Interviewer: The target is a Paenibacillus adhesin, or possibly one domain of it: MVITDGAKAYIVEMMREAGVHTLRFAMVSGGCCGPSYQLGLADPDENDVVQEINAIRVAVDPEIVATVKSITLDVEQYDDGLGLVVSGGSSCC

The starting minibinder is: PKYKYPRVVVRTGRPVDREERTEYRDENGNLIIEITAYDKDGNKLYSVHYDEDGRFLFIIIFPQ

Backbone model:
Amino acid sequence: MVITDGAKAYIVEMMREAGVHTLRFAMVSGGCCGPSYQLGLADPDENDVVQEINAIRVAVDPEIVATVKSITLDVEQYDDGLGLVVSGGSSCC
Amino acid sequence: PKYKYPRVVVRTGRPVDREERTEYRDENGNLIIEITAYDKDGNKLYSVHYDEDGRFLFIIIFPQ
Repeated sequence: MVITDGAKAYIVEMMREAGVHTLRFAMVSGGCCGPSYQLGLADPDENDVVQEINAIRVAVDPEIVATVKSITLDVEQYDDGLGLVVSGGSSCC
Repeated sequence: PKYKYPRVVVRTGRPVDREERTEYRDENGNLIIEITAYDKDGNKLYSVHYDEDGRFLFIIIFPQ
């Protein structure tokens, strides 16, 4: 998993506003092209794999560890400001 | 900032055709605002969920 320096700064600001300092990846449902998953600001669950990436605490549902390995978090400029961009993770069948 | 909420998006191989805003209440009665992105074929690409104060809660990513 890659978190760029720009994405880190964006995430840190979201964490400050929410008062939550863990980025959690959790499976929502399985499928043939890989799981549906969520990314959010939440404390880790008991069985999550917890690691630090670019000084961000990341908690990953064990069921999607392989999916998360290929995720990149970056930022891009949009007409109305910076946005956090999630890419990678799964491929279509 | 020109928008009320932090922009969180998923980069897929499919461009977003439209976004739909809906509202719902969670199990505790809190108002949640959901922005769902669809491609031109009507497939969900992702949905971003915010609280009523505009803070990001989570994004759901749908496999393509």

Where do they meet?

Designer: Two binder strands pair with target strands through backbone hydrogen bonds. Binder residues 7 to 11 follow target Leu84 to Val86, while binder residues 57 to 61 follow target Tyr37 to Leu41. Binder Pro6 and Phe56 rest against Met14 in a target helix. All structures and effects on binding here are computed, not measured.

Interviewer: Is the variant with valine 8 to serine and phenylalanine 56 to tyrosine an improvement?

Designer: No, a predicted regression. Ser8 only grazes target Leu84, where valine packed. Tyr56 gains a hydrogen bond to target Leu39's backbone, but bonds to target Tyr10 and Leu41 disappear elsewhere. Added polarity may suit this hydrophobic patch poorly.

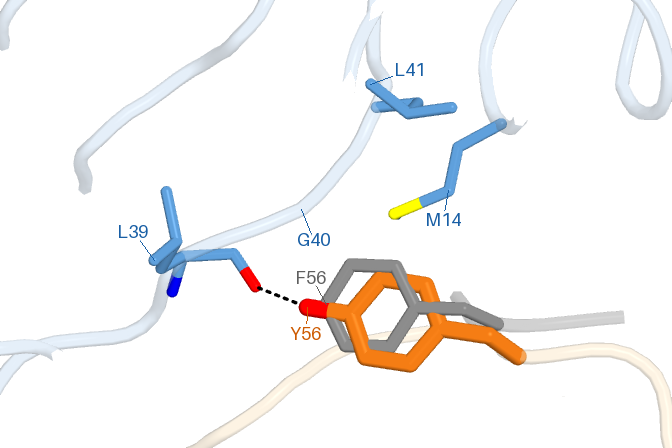
Phenylalanine 56 to tyrosine, old side chain gray and new orange, with target Met14, Leu39, Gly40 and Leu41 in blue. Throughout, dashed lines are the polar contacts of just the one model drawn; a bond that most other predictions lack is treated as absent in the text.

Interviewer: Do arginine 7 to proline and isoleucine 61 to valine improve complementarity?

Designer: No, predicted binding is about the same. Pro7 gives up the salt bridge to target Asp80 but retains the other contacts, and Val61 still pairs with target Tyr37. That salt bridge appears dispensable.

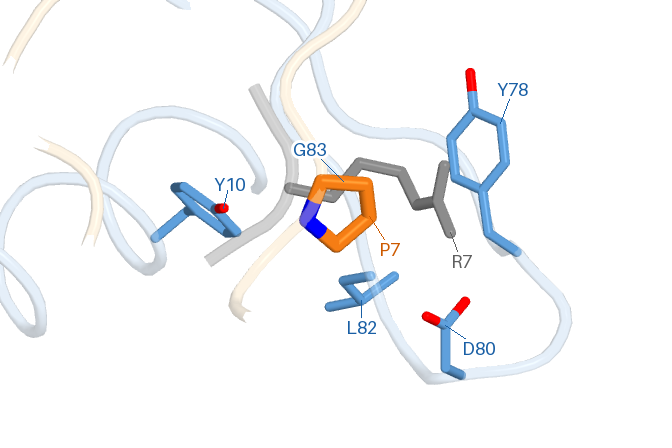
Arginine 7 to proline, with target Tyr10, Tyr78 and Asp80.

Interviewer: Do isoleucine 59 to tyrosine and glutamine 64 to arginine tighten or loosen the modelled complex?

Designer: They loosen it. Tyr59 still contacts target Leu39 and Arg64 gains a hydrogen bond with target Ser90, but binder Leu57 loses its bond to target Leu41. The bulky ring may disturb the strand pairing.

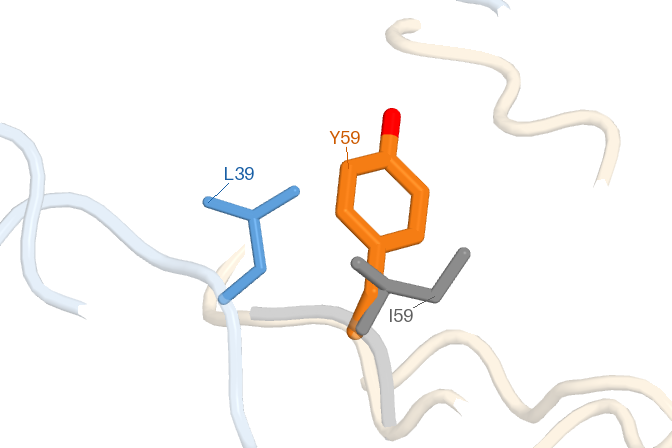
Isoleucine 59 to tyrosine, with target Leu39.

Interviewer: Are leucine 57 to serine and isoleucine 60 to serine an improvement?

Designer: No, predicted binding is neither better nor worse. Ser57 loses the backbone bond to target Leu41, while position 60 only brushes target Tyr37 and Gln38 either way. Neither original side chain packed firmly against the target, which may explain the tolerance.

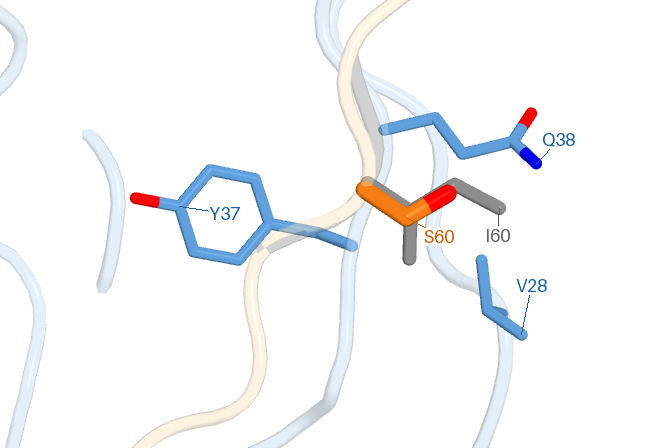
Isoleucine 60 to serine, with target Val28, Tyr37 and Gln38.

Interviewer: Do valine 8 to isoleucine and isoleucine 59 to valine improve the fit?

Designer: Yes, predicted binding improves, and both carry forward. They still touch target Leu84 and Leu39 respectively, while binder Val9 and Arg11 now engage target Tyr78. Adding a carbon at one position and removing one at the other may settle the strands while keeping strand-friendly, beta-branched side chains.

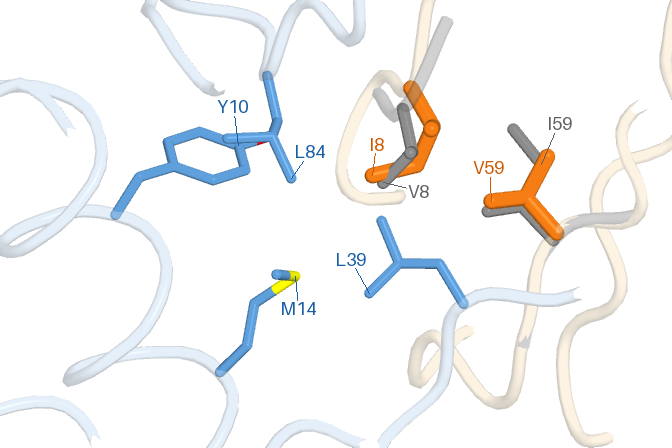
Valine 8 to isoleucine and isoleucine 59 to valine, with target Tyr10, Met14, Leu39 and Leu84.

Interviewer: On that design, do proline 1 to serine and aspartate 53 to histidine tighten or loosen the complex?

Designer: They tighten it in the model, and both are kept. Neither position steadily touches the target, before or after. Binder Arg55 gains contact with target Glu17, while Arg11 loses its bond to target Tyr78. Removing a nearby negative charge might free Arg55, but the contacts offer no direct explanation.

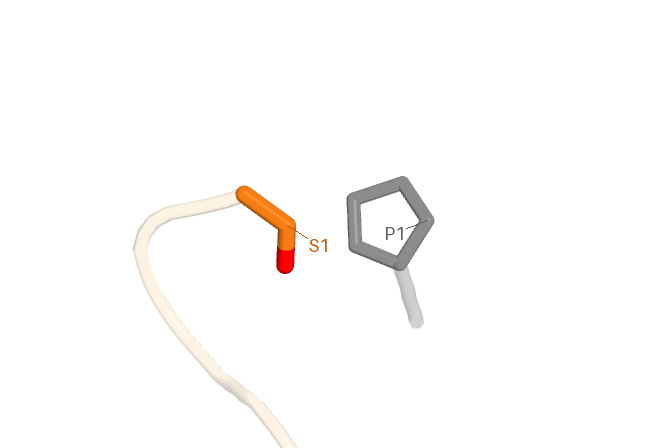
Proline 1 to serine, with the old binder overlaid on the new pose and no target residue near enough to draw.

Interviewer: Do isoleucine 61 to leucine and glutamine 64 to tryptophan represent an improvement?

Designer: No, a computed regression. Leu61 keeps the contacts with target Tyr37, Trp64 finds no steady partner, and binder Val10 slips off target Val86. An unpartnered hydrophobic ring could be costly, as could leucine's different branching.

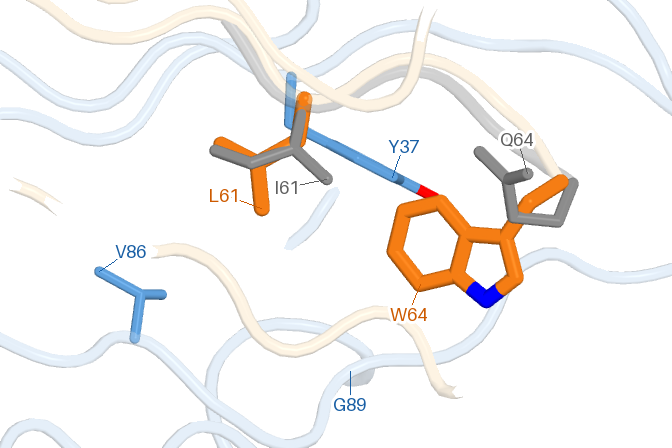
Isoleucine 61 to leucine and glutamine 64 to tryptophan, with target Tyr37, Val86 and Gly89.

Interviewer: Do valine 10 to leucine and phenylalanine 58 to asparagine improve complementarity?

Designer: No, predicted binding worsens sharply. Leu10 hardly meets target Val86, and binder Arg7 loses its bond to target Tyr10. Asn58 still touches target Gln38, but lacks the ring's broad face. Either substitution could be responsible.

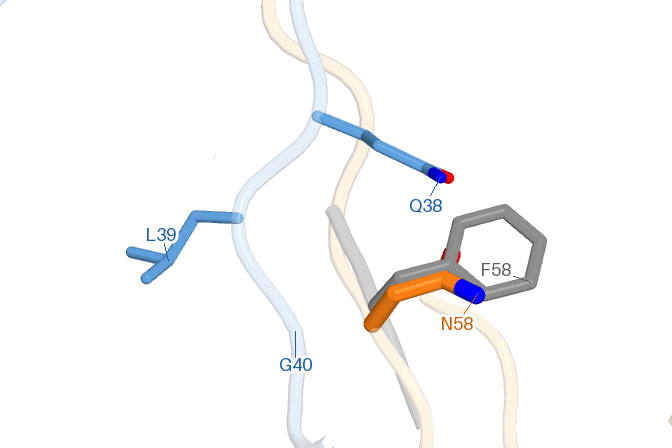
Phenylalanine 58 to asparagine, with target Gln38, Leu39 and Gly40.

Interviewer: Do valine 10 to alanine and phenylalanine 58 to tryptophan tighten or loosen the complex?

Designer: Neither; modelled binding is about the same, so they are not kept. Ala10 has little contact with target Val86, which binder Ile61 now reaches, and Trp58 lies against target Gln38. A small residue at 10 and another aromatic at 58 seem acceptable together.

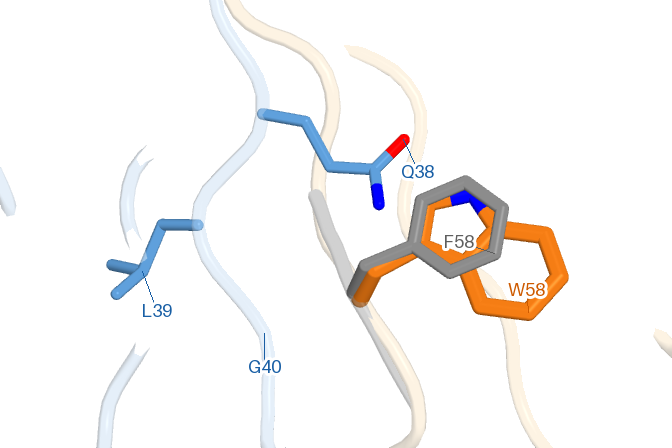
Phenylalanine 58 to tryptophan, with target Gln38, Leu39 and Gly40.

Interviewer: Is valine 59 to tryptophan with isoleucine 60 to threonine an improvement?

Designer: No, a large predicted regression. Trp59 reaches beyond target Leu39 to Met14 and Leu84, Thr60 remains peripheral, and binder Arg55 leaves target Glu17. Despite its added contacts, I suspect the indole crowds a space suited to valine.

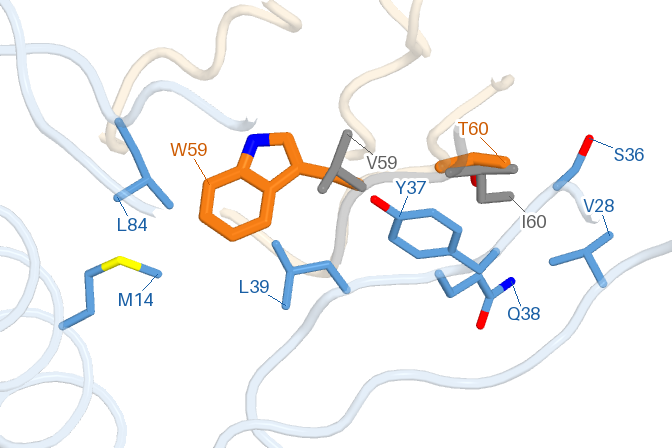
Valine 59 to tryptophan and isoleucine 60 to threonine, with target Met14, Tyr37, Gln38, Leu39 and Leu84.

Interviewer: Do arginine 7 to threonine and valine 10 to glutamate improve the fit?

Designer: No, predicted binding worsens. Thr7 keeps only the contact with target Tyr78, and binder Pro6 leaves target Tyr10 and Met14. Glu10 merely skims target Val86. The loop seems to lose its anchoring, and a charge may sit poorly beside that valine.

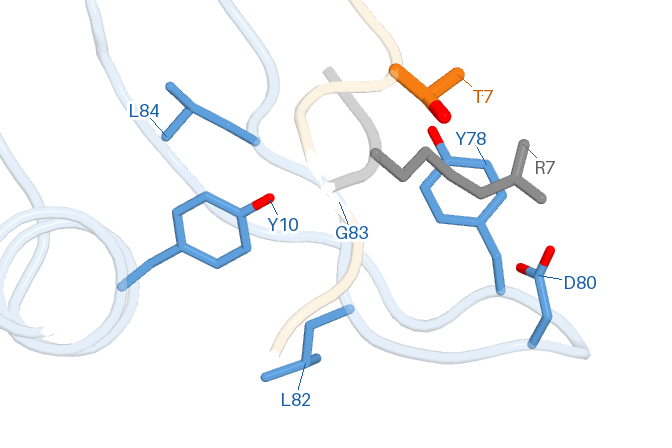
Arginine 7 to threonine, with target Tyr10, Tyr78, Asp80 and Leu84.

Interviewer: Do valine 10 to methionine and phenylalanine 58 to arginine tighten or loosen the modelled complex?

Designer: They loosen it greatly. Met10 preserves the packing against target Val86, whereas Arg58 scarcely touches target Gln38. That points toward the lost ring, although extra bulk at 10 could also contribute.

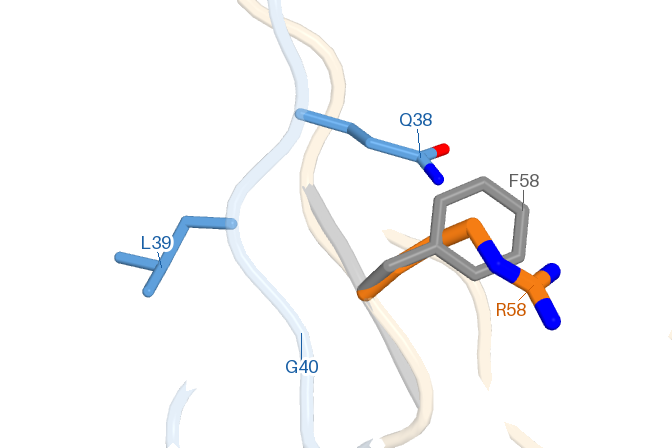
Phenylalanine 58 to arginine, with target Gln38, Leu39 and Gly40.

Interviewer: Are arginine 11 to aspartate and isoleucine 60 to threonine an improvement?

Designer: No, computed binding stays about level. Asp11 loses the salt bridge to target Glu76 but keeps the backbone bond to target Val86. Thr60 now hydrogen-bonds to target Gln38, perhaps compensating. Its tolerance here suggests that Trp59 caused the earlier setback.

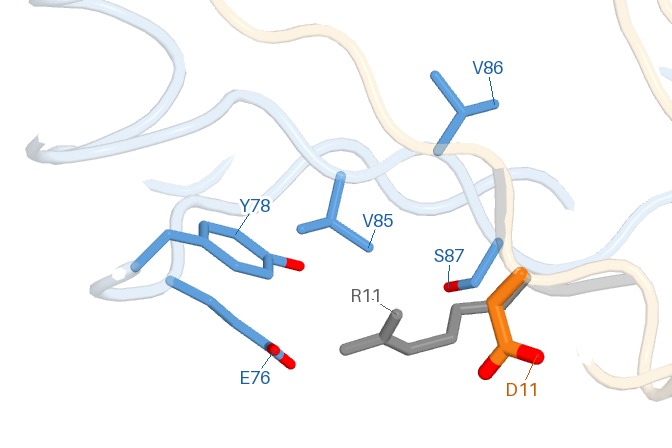
Arginine 11 to aspartate, with target Glu76, Val85, Val86 and Ser87.

Interviewer: Do phenylalanine 56 to proline and phenylalanine 58 to tyrosine improve complementarity?

Designer: No, predicted binding is far worse. Pro56 retains target Met14 but loses Gly40 and Leu41, and binder Ile8 comes off target Leu84. Tyr58 still meets target Gln38, so the short, rigid proline is the likelier cause, though that is not isolated.

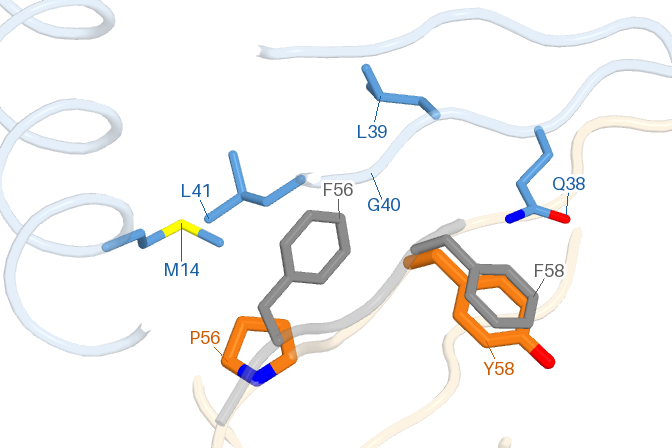
Phenylalanine 56 to proline and phenylalanine 58 to tyrosine, with target Met14, Gln38, Gly40 and Leu41.

Interviewer: Do leucine 57 to isoleucine and glutamine 64 to leucine tighten or loosen the complex?

Designer: They loosen it in the model. Ile57 keeps the backbone bond to target Leu41, and Leu64 grazes target Cys33 as glutamine did. The contacts leave this result unexplained.

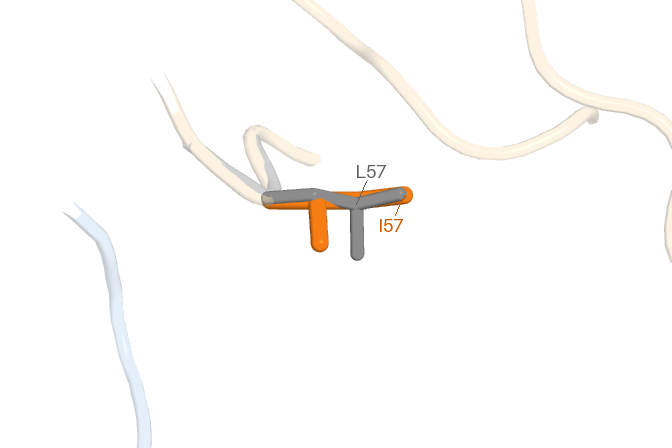
Leucine 57 to isoleucine, with no target residue near enough to draw.

Interviewer: Is valine 9 to methionine with phenylalanine 62 to tyrosine an improvement?

Designer: No, a predicted regression. Met9 keeps the contacts with target Tyr78, Leu84 and Val86, and position 62 still only brushes target Ser36. Binder Arg55 leaves target Glu17. Methionine may support the strand less well than valine, but the cause is unclear.

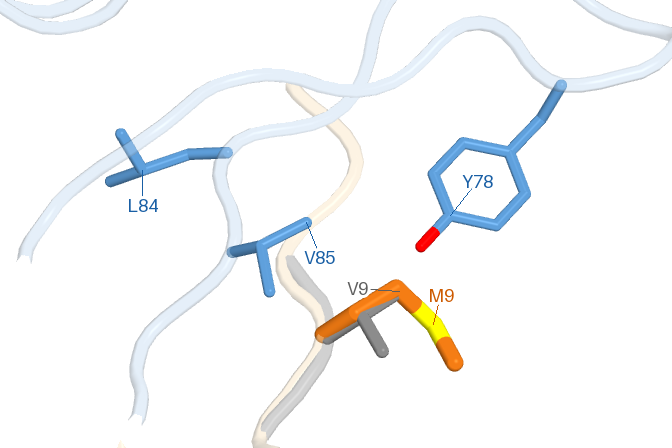
Valine 9 to methionine, with target Tyr78, Leu84 and Val85.

Interviewer: Do glycine 54 to alanine and isoleucine 61 to methionine improve the fit?

Designer: Yes, predicted binding improves, making this the best design so far. Met61 keeps target Tyr37 and adds Gln38. Binder Pro63 gains target Cys33 and Gly34, and Arg11 regains target Tyr78, though Val10 loses target Val86. Flexible methionine may follow this surface better, while Ala54, without steady target contact, might stiffen its loop.

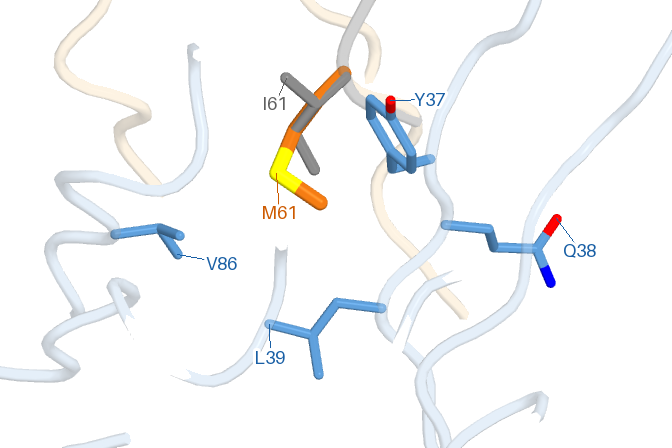
Isoleucine 61 to methionine, with target Tyr37, Gln38, Leu39 and Val86.

Interviewer: Do arginine 7 to leucine and arginine 11 to glycine tighten or loosen that complex?

Designer: They are predicted to loosen it. The backbone bonds survive, but the salt bridges to target Asp80 and Glu76 go, and Gly11 also loses target Tyr78, Val85 and Ser87. Each bridge seemed expendable earlier, so the cost may lie in their joint loss, or in glycine's flexibility and missing side chain.

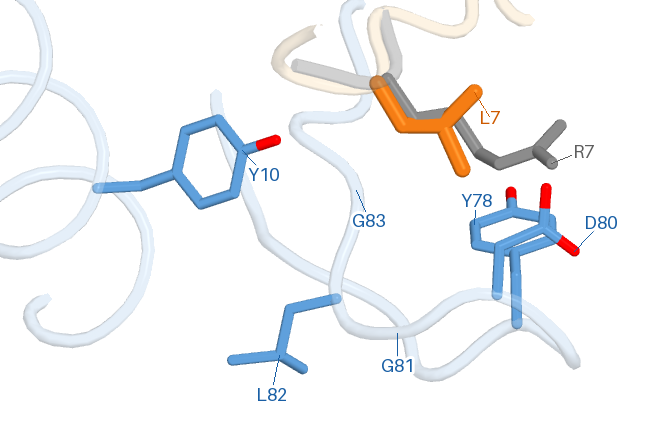
Arginine 7 to leucine, with target Tyr10, Tyr78, Asp80 and Gly83.

Interviewer: Which design is best overall?

Designer: The one combining Ser1, Ile8, His53, Ala54, Val59 and Met61. It has a confidently modelled interface and is predicted to bind far better than the start: SKYKYPRIVVRTGRPVDREERTEYRDENGNLIIEITAYDKDGNKLYSVHYDEHARFLFVIMFPQ

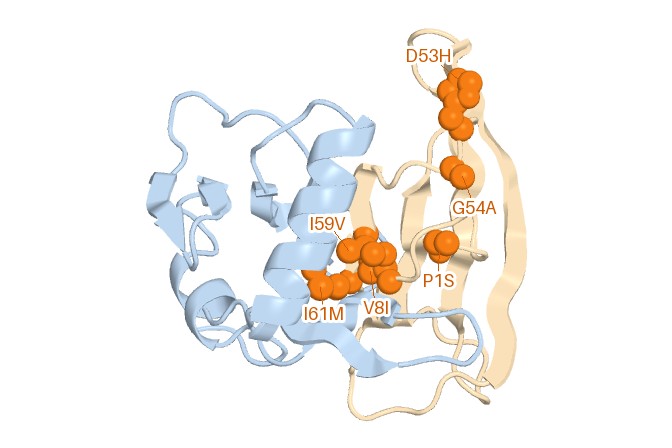
The final complex, target pale blue and binder pale orange, with side chains that differ from the start as orange spheres.

Interviewer: What does this target want from a binder?

Designer: The predictions favor backbone pairing on both sides: binder positions 7, 9 and 11 with target Leu84 and Val86, and binder 57, 59 and 61 with target Leu41, Leu39 and Tyr37.

They favor modest hydrophobic side chains along those strands: Ile8 against target Met14 and Leu84, Val9 against target Tyr78, Val59 against target Leu39, and Met61 across target Tyr37 and Gln38. Phenylalanine suits position 56 beside target Met14, and phenylalanine or tryptophan suits 58 over target Gln38. Binder Pro6 and Pro63 pack at the edges, and keeping arginine at 7 or 11, or both, looks prudent.

Because substitutions come in pairs, individual preferences remain inferences. With that caution, the predictions argue against large rings at 59, serine at 8, proline or tyrosine at 56, nonaromatic polar residues at 58, anything larger than valine at 10, glycine at 11, and bulky replacements for Gln64.